Changing a nanobody against a PadR family regulator

An isoleucine on a target loop, with several binder residues gathered around it, marked the site for this nanobody. The target was a PadR family transcriptional regulator from Bacillus manliponensis, or possibly one domain of it.

Target sequence: MRINQNQKQFQLEVVGYQYPYAEDKYDRNWLRVKVHVVEGEKKYETVDPFLLAEDISHMIEWFQVLPNPTYTELDFIEPNLCFAYVGEKGGLFEIDIQLTLEITPPWATNDTHVMKFFITEIEREEIVRSLHRQGEKFPERTE

Starting nanobody: DVQLQASGGGSVQAGGSLRLSCVASQNISSFRFLGWYRQVPGSQRERVALISEDGTTLAGSVEGRFTISRDNAKNSIYLQMNNLKPEDSAVYYCRALGWQGYWGQGTQVTVSS

Predicted starting complex, target first:
Amino acid sequence: MRINQNQKQFQLEVVGYQYPYAEDKYDRNWLRVKVHVVEGEKKYETVDPFLLAEDISHMIEWFQVLPNPTYTELDFIEPNLCFAYVGEKGGLFEIDIQLTLEITPPWATNDTHVMKFFITEIEREEIVRSLHRQGEKFPERTE
Amino acid sequence: DVQLQASGGGSVQAGGSLRLSCVASQNISSFRFLGWYRQVPGSQRERVALISEDGTTLAGSVEGRFTISRDNAKNSIYLQMNNLKPEDSAVYYCRALGWQGYWGQGTQVTVSS
């Protein structure tokens, strides 16, 4: 998924399974996740295993129901990433993307770095479509 | 909001045992994952143990020494810690994860050599 607004960008892309040959249910579903962050002239990129394959489905569902989420925050097993719906402002959806641990940009001044975005209905739908494509490419392995 | 109350920390000599408890204010059977995390000051918080409907997972450093369990009737999660080492000294946090995650306030474990 990608959100690009002015000189501010957040990109999240699944690039593979962390343990492609693992037999354990959880190990076999850890994803290698690329996070790319741009703020002005500063760029930061990481690849870390902080999402499960099932988390892609939870992200899809959470974004699909905006602006009426059952829960205003979406959290994961690893605390690296959190999405928060703040509310509607000027007809746009106000979303906070909270970054911690390995995915925190080196210019961050706090333990939790927050990227604020105001997304349109069209941008929300594009996020959902991108997440669907990624979930189809790297599905939950349930055997 | 869900409230998590952790307890059972304390001071113990190396080789000793402790049992941590975490009581939830709501039914824990509705969460996807329940777990224990720990943090040493100045370090990142690390996952110690998880429990779900599909089983349990332990960090490699505590495997064979720690056991996570739950009691749905008591809305409680437990961490049995055996053969404790000085490097196990940390604040231990319980967590409940559905769509949104909730943290307990933590309980201090101190292991002296």

Every structure and binding outcome here came from computer prediction, and none was measured. Numbering runs sequentially along each chain, without an antibody scheme.

That isoleucine was the target's Ile77, in a loop running from Tyr71 to Pro79. Nearby lay a helix carrying Glu54, Asp55 and His58, and another patch around Tyr26. The nanobody met this surface with all three CDRs and part of its framework. Each mutant was made from the best design so far and compared with it.

1. W99N and G101R came together in CDR3. The binder's Trp99 had rested against the target's His58, Glu61, Tyr71 and Leu74, and both it and Gly101 made backbone hydrogen bonds to the target's Asp75. The predicted call: far worse. The mutant had no reliable placement on the target. Losing a broad ring or crowding the glycine's position could each have been responsible.

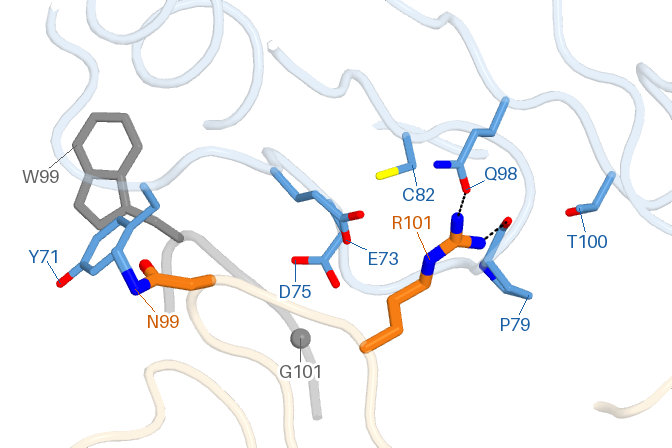
W99N and G101R near the target's Tyr71, Glu73 and Asp75, with old side chains gray, new ones orange and target residues blue. Dashes in these pictures mark polar contacts in a single prediction; the discussion ignores those that don't recur across predictions.

2. R95Y replaced a CDR3 arginine that hydrogen-bonded to the target's backbone at Phe76 and Ile77. Incorporating R95Y was predicted to reduce affinity, and the binding arrangement became uncertain. Arginine's flexible reach and multiple donors suit a run of backbone carbonyls, which a tyrosine hydroxyl probably could not serve as well.

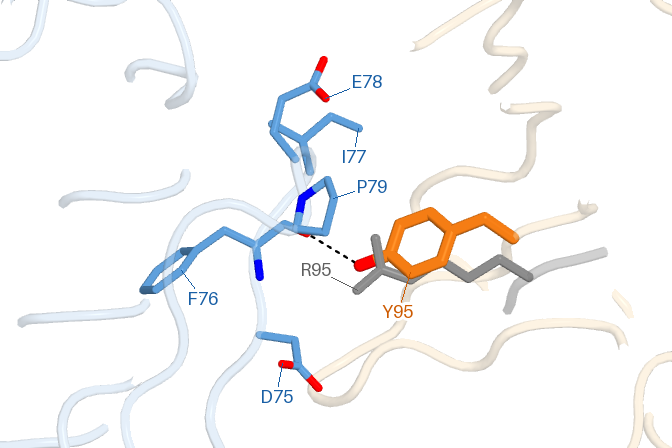
R95Y beside the target's Phe76 and Ile77.

3. S52L removed a CDR2 hydrogen bond to the target's Tyr26, while R95W replaced the arginine holding the target's Phe76 and Ile77 backbone. Bottom line on the pair: much poorer predicted binding, with no trustworthy structure to inspect. Both changes traded a polar group for hydrophobic bulk, and their effects could not be separated.

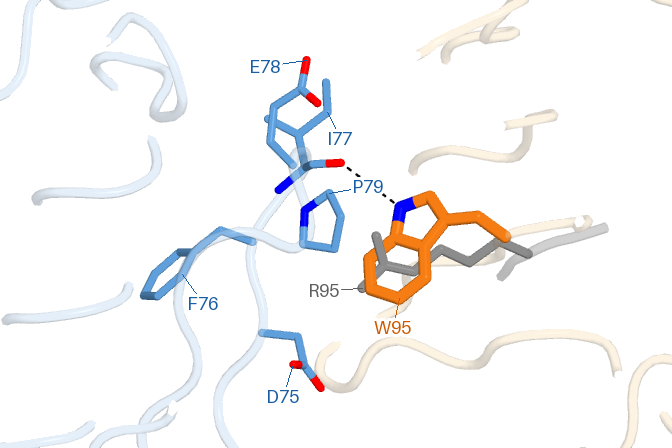
R95W beside the target loop from Asp75 to Pro79.

4. T57H changed a CDR2 threonine that only grazed the target's Tyr26. The change helped predicted binding, and this mutant became the best design so far. The histidine lay against Tyr26 and hydrogen-bonded to the target's Asp27. A compact, polar ring seemed well suited to an aromatic residue with acidic neighbors.

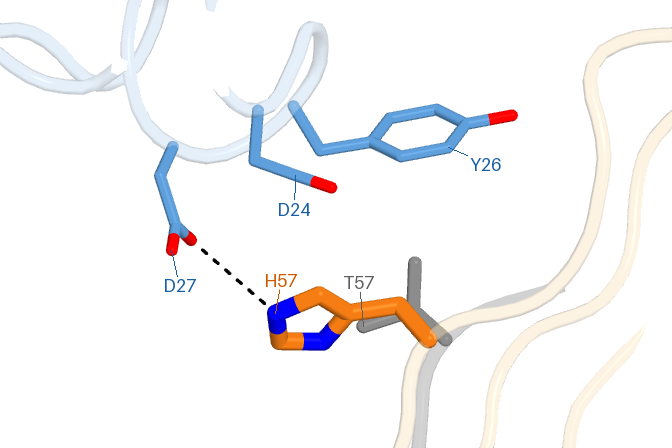
T57H with the target's Asp24, Tyr26 and Asp27.

5. G55P and H57F both fell in CDR2, where Gly55 just brushed the target's Tyr26 and His57 engaged the target's Tyr26 and Asp27. The computed call: far worse, with no settled position for the nanobody. Proline might have distorted the turn, and phenylalanine could not hydrogen-bond as histidine had, but neither change was tested alone.

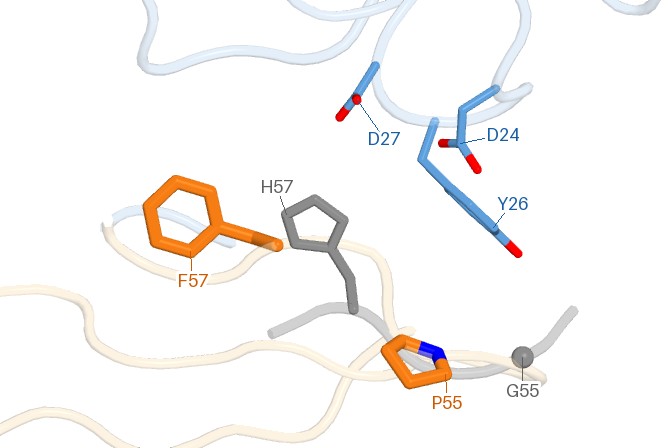
G55P and H57F near the target's Asp24, Tyr26 and Asp27.

6. L97Q replaced the CDR3 leucine nestled against the target's Asp75, Phe76 and Ile77. Incorporating L97Q was expected to reduce affinity sharply, and no dependable complex emerged. Glutamine is roughly leucine's size, so the likely trouble was putting a polar amide where a hydrophobic side chain had fitted.

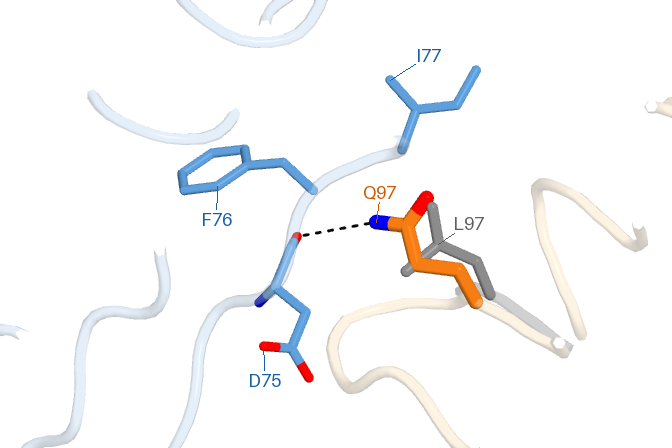
L97Q beside the target's Asp75, Phe76 and Ile77.

7. R32G and F33L trimmed CDR1. Arg32 had formed a salt bridge with the target's Glu54 and leaned on its His58, while Phe33 touched the target's Tyr26, Leu52, Glu54 and Ile77. Bottom line on these changes: poorer predicted binding. Gly32 made no lasting contact and Leu33 reached only Ile77, although the binder's His57 gained a hydrogen bond to the target's Asp24. The lost charge pair, the reduced packing or both probably accounted for the decline.

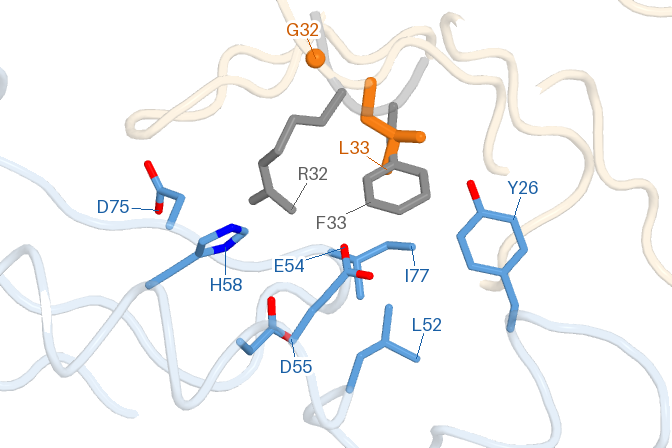
R32G and F33L with the target's Tyr26, Leu52, Glu54, His58 and Ile77.

8. R32L and W99P removed the binder's salt bridge to the target's Glu54 and its ring against the target's His58, Glu61, Tyr71 and Leu74. The double change hurt predicted binding badly, leaving the nanobody's position in doubt. Both old residues had touched His58, so together the changes may have released that helix.

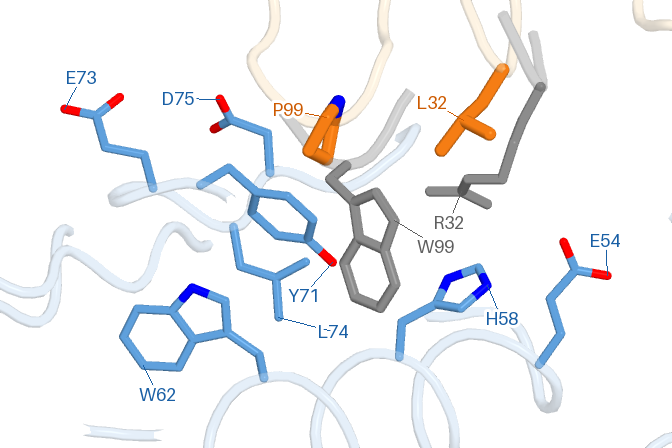
R32L and W99P near the target's Glu54, His58, Tyr71 and Leu74.

9. F33W enlarged the CDR1 ring that touched the target's Tyr26, Leu52, Glu54 and Ile77. The predicted call: better, so Trp33 joined His57 in the best design so far. The tryptophan packed against Tyr26 and Ile77. Elsewhere, the binder's Ser52 lost its hydrogen bond to Tyr26, and its Asp54 stopped packing against the target's Lys25. The larger ring may have fitted more snugly, but the contacts did not explain the gain.

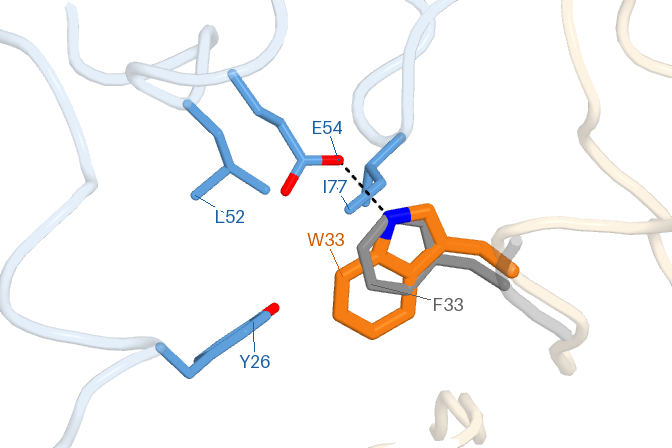
F33W among the target's Tyr26, Leu52, Glu54 and Ile77.

10. R95Y was tried again, now with His57 and Trp33 present, replacing the arginine bonded to the target's Phe76 and Ile77 backbone. Incorporating it was again predicted to reduce affinity. This time the contacts could be read: Tyr95 hydrogen-bonded to the Phe76 backbone but merely packed against Ile77. That packing apparently did not repay the lost hydrogen bond.

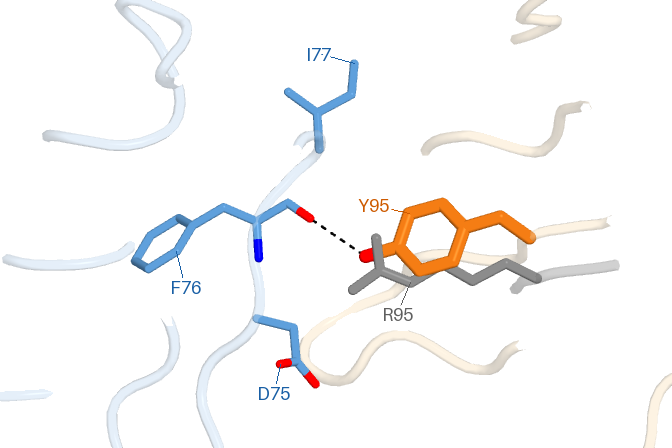
R95Y with the target's Asp75, Phe76 and Ile77.

11. G101N added a side chain to the CDR3 glycine whose backbone bonded to the target's Asp75. Bottom line on G101N: much poorer predicted binding. Asn101 hydrogen-bonded to Asp75, including its backbone, and the binder's Arg32 and Gln44 found new partners, among them the target's Glu140 and Thr112, respectively. However, the binder's Leu97 came away from the target's Asp75 and Phe76, and Arg32 left the target's His58. The asparagine seemed to have made its bonds by displacing more valuable packing.

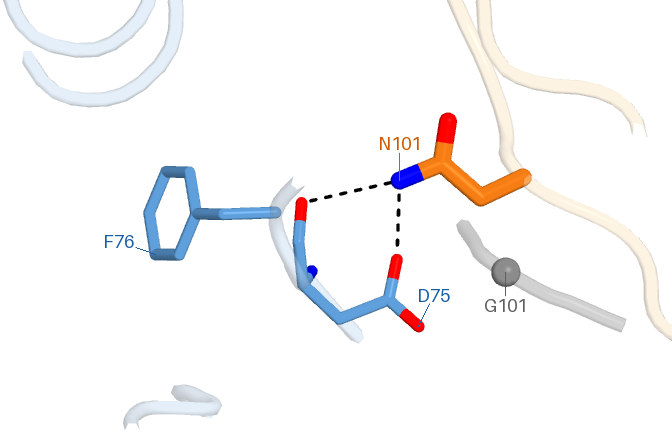
G101N beside the target's Asp75 and Phe76.

12. W99Y changed the CDR3 ring that lay against the target's His58, Glu61, Tyr71 and Leu74. The change helped modelled binding and was carried into the best design so far. Tyr99 kept the packing on His58, Tyr71 and Leu74 and the backbone bond to the target's Asp75, and it added a hydrogen bond to Glu61. That bond might have contributed, or the smaller ring might simply have fitted better.

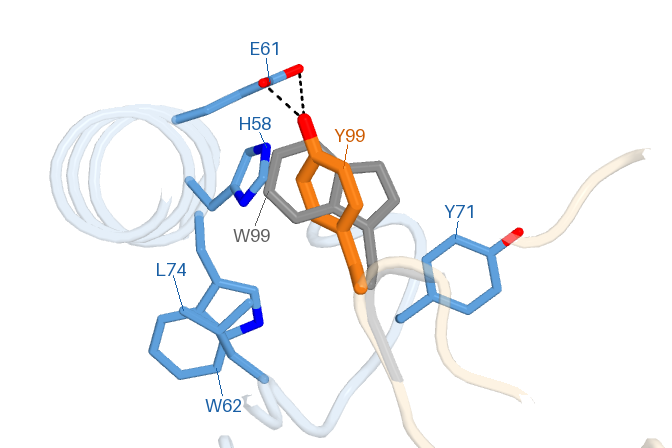
W99Y with the target's His58, Glu61, Tyr71 and Leu74.

13. W33Y replaced the CDR1 tryptophan, which by then touched the target's Tyr26, Leu52 and Ile77. The computed call: no real difference, so Trp33 stayed. Tyr33 contacted only Ile77, while the binder's framework Trp103 picked up the target's Pro79. A large ring against Ile77 may have been sufficient, or the new framework contact may have offset the losses.

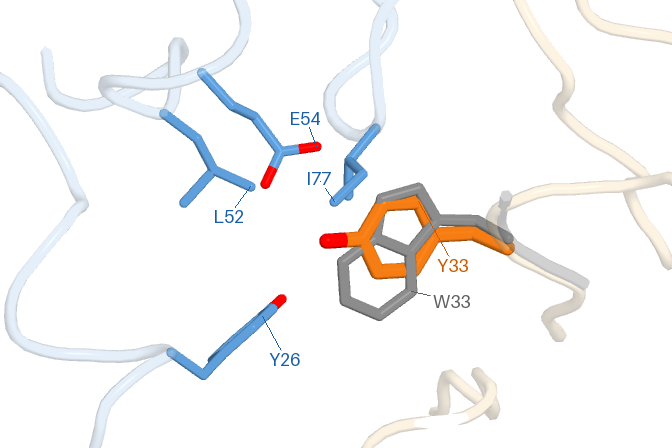
W33Y among the target's Tyr26, Leu52, Glu54 and Ile77.

14. Y99P removed the binder's ring that packed against the target's His58, Tyr71 and Leu74 and hydrogen-bonded to its Glu61. Incorporating Y99P was predicted to reduce affinity. Pro99 retained only Tyr71 and the backbone bond to the target's Asp75. The binder's Arg32 and Gln100 also lost the target's His58 and Glu73, respectively, though its Gln44 gained a bond to the target's Asp111 backbone. Proline was probably too short to span the gap between loop and helix.

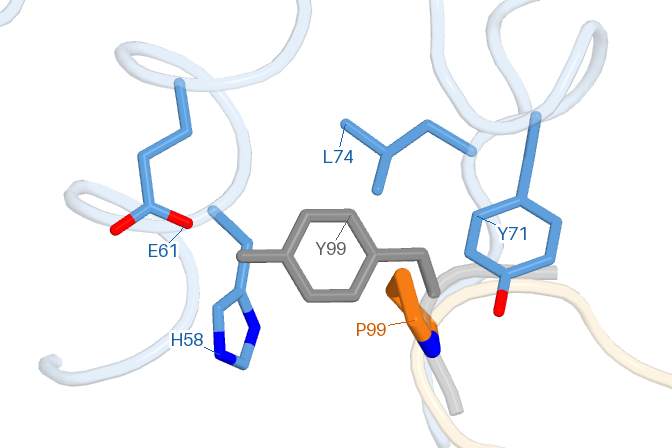
Y99P with the target's His58, Glu61, Tyr71 and Leu74.

15. H57Y altered the CDR2 histidine, whose steady contact at this stage was with the target's Tyr26. Bottom line on H57Y: much poorer predicted binding. Tyr57 still packed against Tyr26, so the contacts offered no explanation. The longer side chain may have suited this spot less well than histidine's small polar ring.

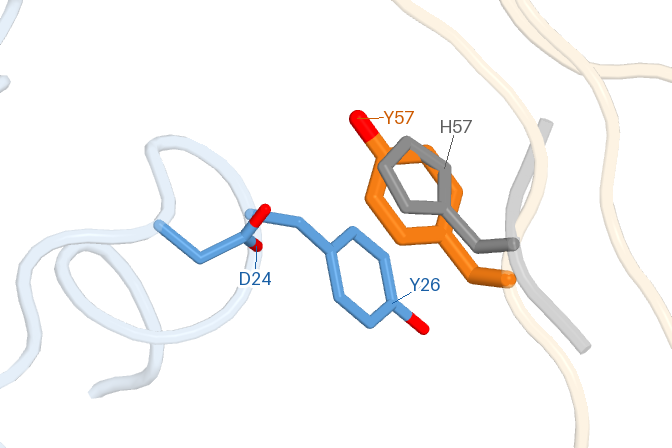
H57Y near the target's Asp24 and Tyr26.

16. L97W enlarged the CDR3 leucine lying against the target's Asp75, Phe76 and Ile77. The change hurt predicted binding severely, and no credible arrangement was found. Tryptophan was probably too bulky. Taken with the glutamine mutant, this suggested that both size and hydrophobicity mattered here.

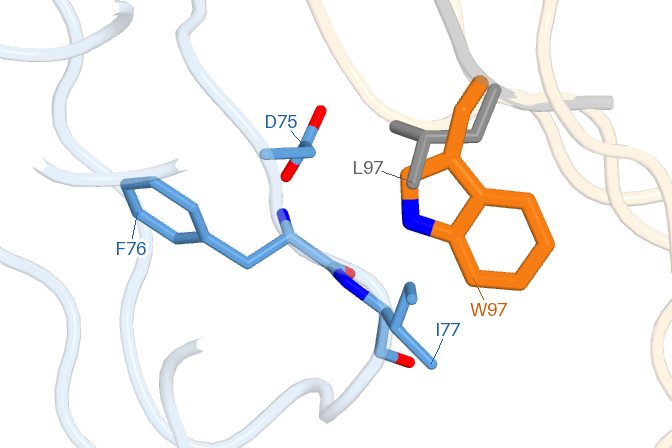
L97W laid onto the earlier design's pose, beside the target's Asp75, Phe76 and Ile77.

17. Y99F removed the binder's hydroxyl that bonded to the target's Glu61, and G101A added a methyl to the glycine bonded to the target's Asp75. The predicted call: better, and both changes entered the best design so far. Phe99 kept the target's His58, Tyr71 and Leu74, both backbone bonds to Asp75 survived, and Ala101 packed against Asp75 too. The binder's Tyr37 and Trp103 gained the target's Pro79, while its Leu97 lost the target's Ile77. Neither change could be credited alone, but the Glu61 bond appeared dispensable, and a methyl seemed to fit where asparagine had not.

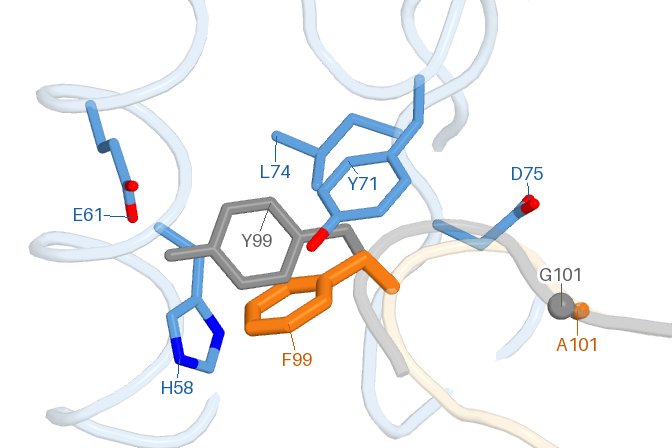
Y99F and G101A with the target's His58, Glu61, Tyr71, Leu74 and Asp75.

18. R95V and F99L removed the binder's hydrogen bonds to the target's Phe76 and Ile77 backbone and its ring against the target's His58, Tyr71 and Leu74. Incorporating both was expected to reduce affinity steeply, and the complex could not be modelled with any certainty. Valine's side chain cannot donate hydrogen bonds and leucine lacks a flat face, so either could have contributed.

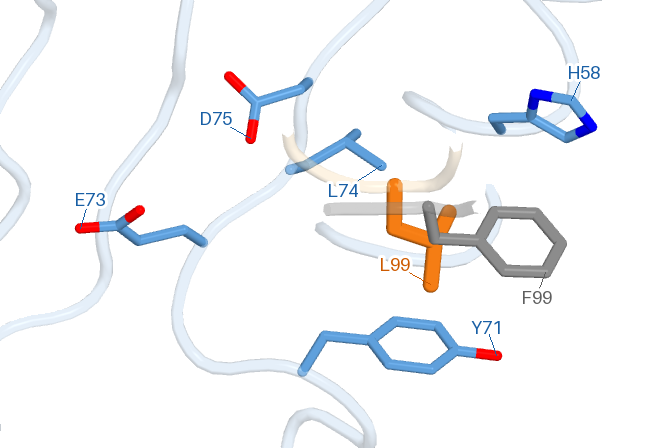
F99L laid onto the earlier design's pose, near the target's His58, Tyr71 and Leu74.

The best design overall was mutant 17, carrying F33W, T57H, W99F and G101A relative to the start. Its predicted binding was far better than the starting nanobody's, and its interface was modelled with confidence.

Final nanobody: DVQLQASGGGSVQAGGSLRLSCVASQNISSFRWLGWYRQVPGSQRERVALISEDGTHLAGSVEGRFTISRDNAKNSIYLQMNNLKPEDSAVYYCRALGFQAYWGQGTQVTVSS

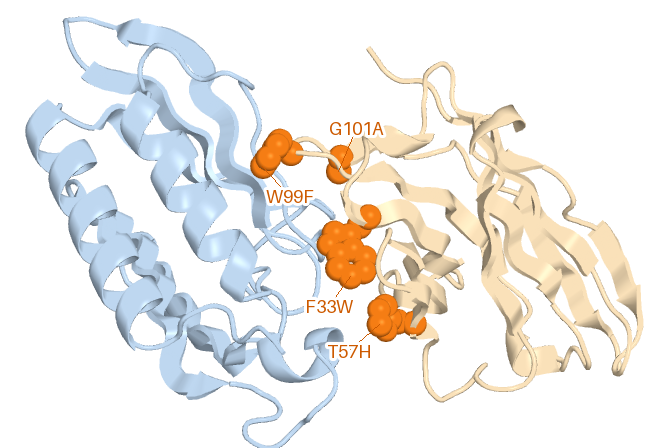
The whole final complex, with the target pale blue, the binder pale orange and the side chains that differ from the start as orange spheres.

So what did this target want? The predictions favored a close fit along its loop from Asp75 to Ile77. On the binder, that meant arginine at 95 to hydrogen-bond to the backbone, a medium hydrophobic residue such as leucine at 97, and only glycine or alanine at 101. Position 99 favored an aromatic ring spanning the target's His58, Tyr71 and Leu74, with phenylalanine or tyrosine in the better designs.

Around that core, the predictions favored tryptophan or tyrosine at binder position 33 against the target's Ile77, and histidine at 57 against its Tyr26. The binder's Arg32, Arg47 and Asp54 formed salt bridges with the target's Glu54, Glu78 and Lys25, respectively, although none was tested alone.

The changes to avoid, by these predictions, were tyrosine at binder positions 57 or 95, glutamine or tryptophan at 97, proline at 99 and asparagine at 101. An added hydrogen bond was no guarantee of better predicted binding, particularly when the packing around it gave way.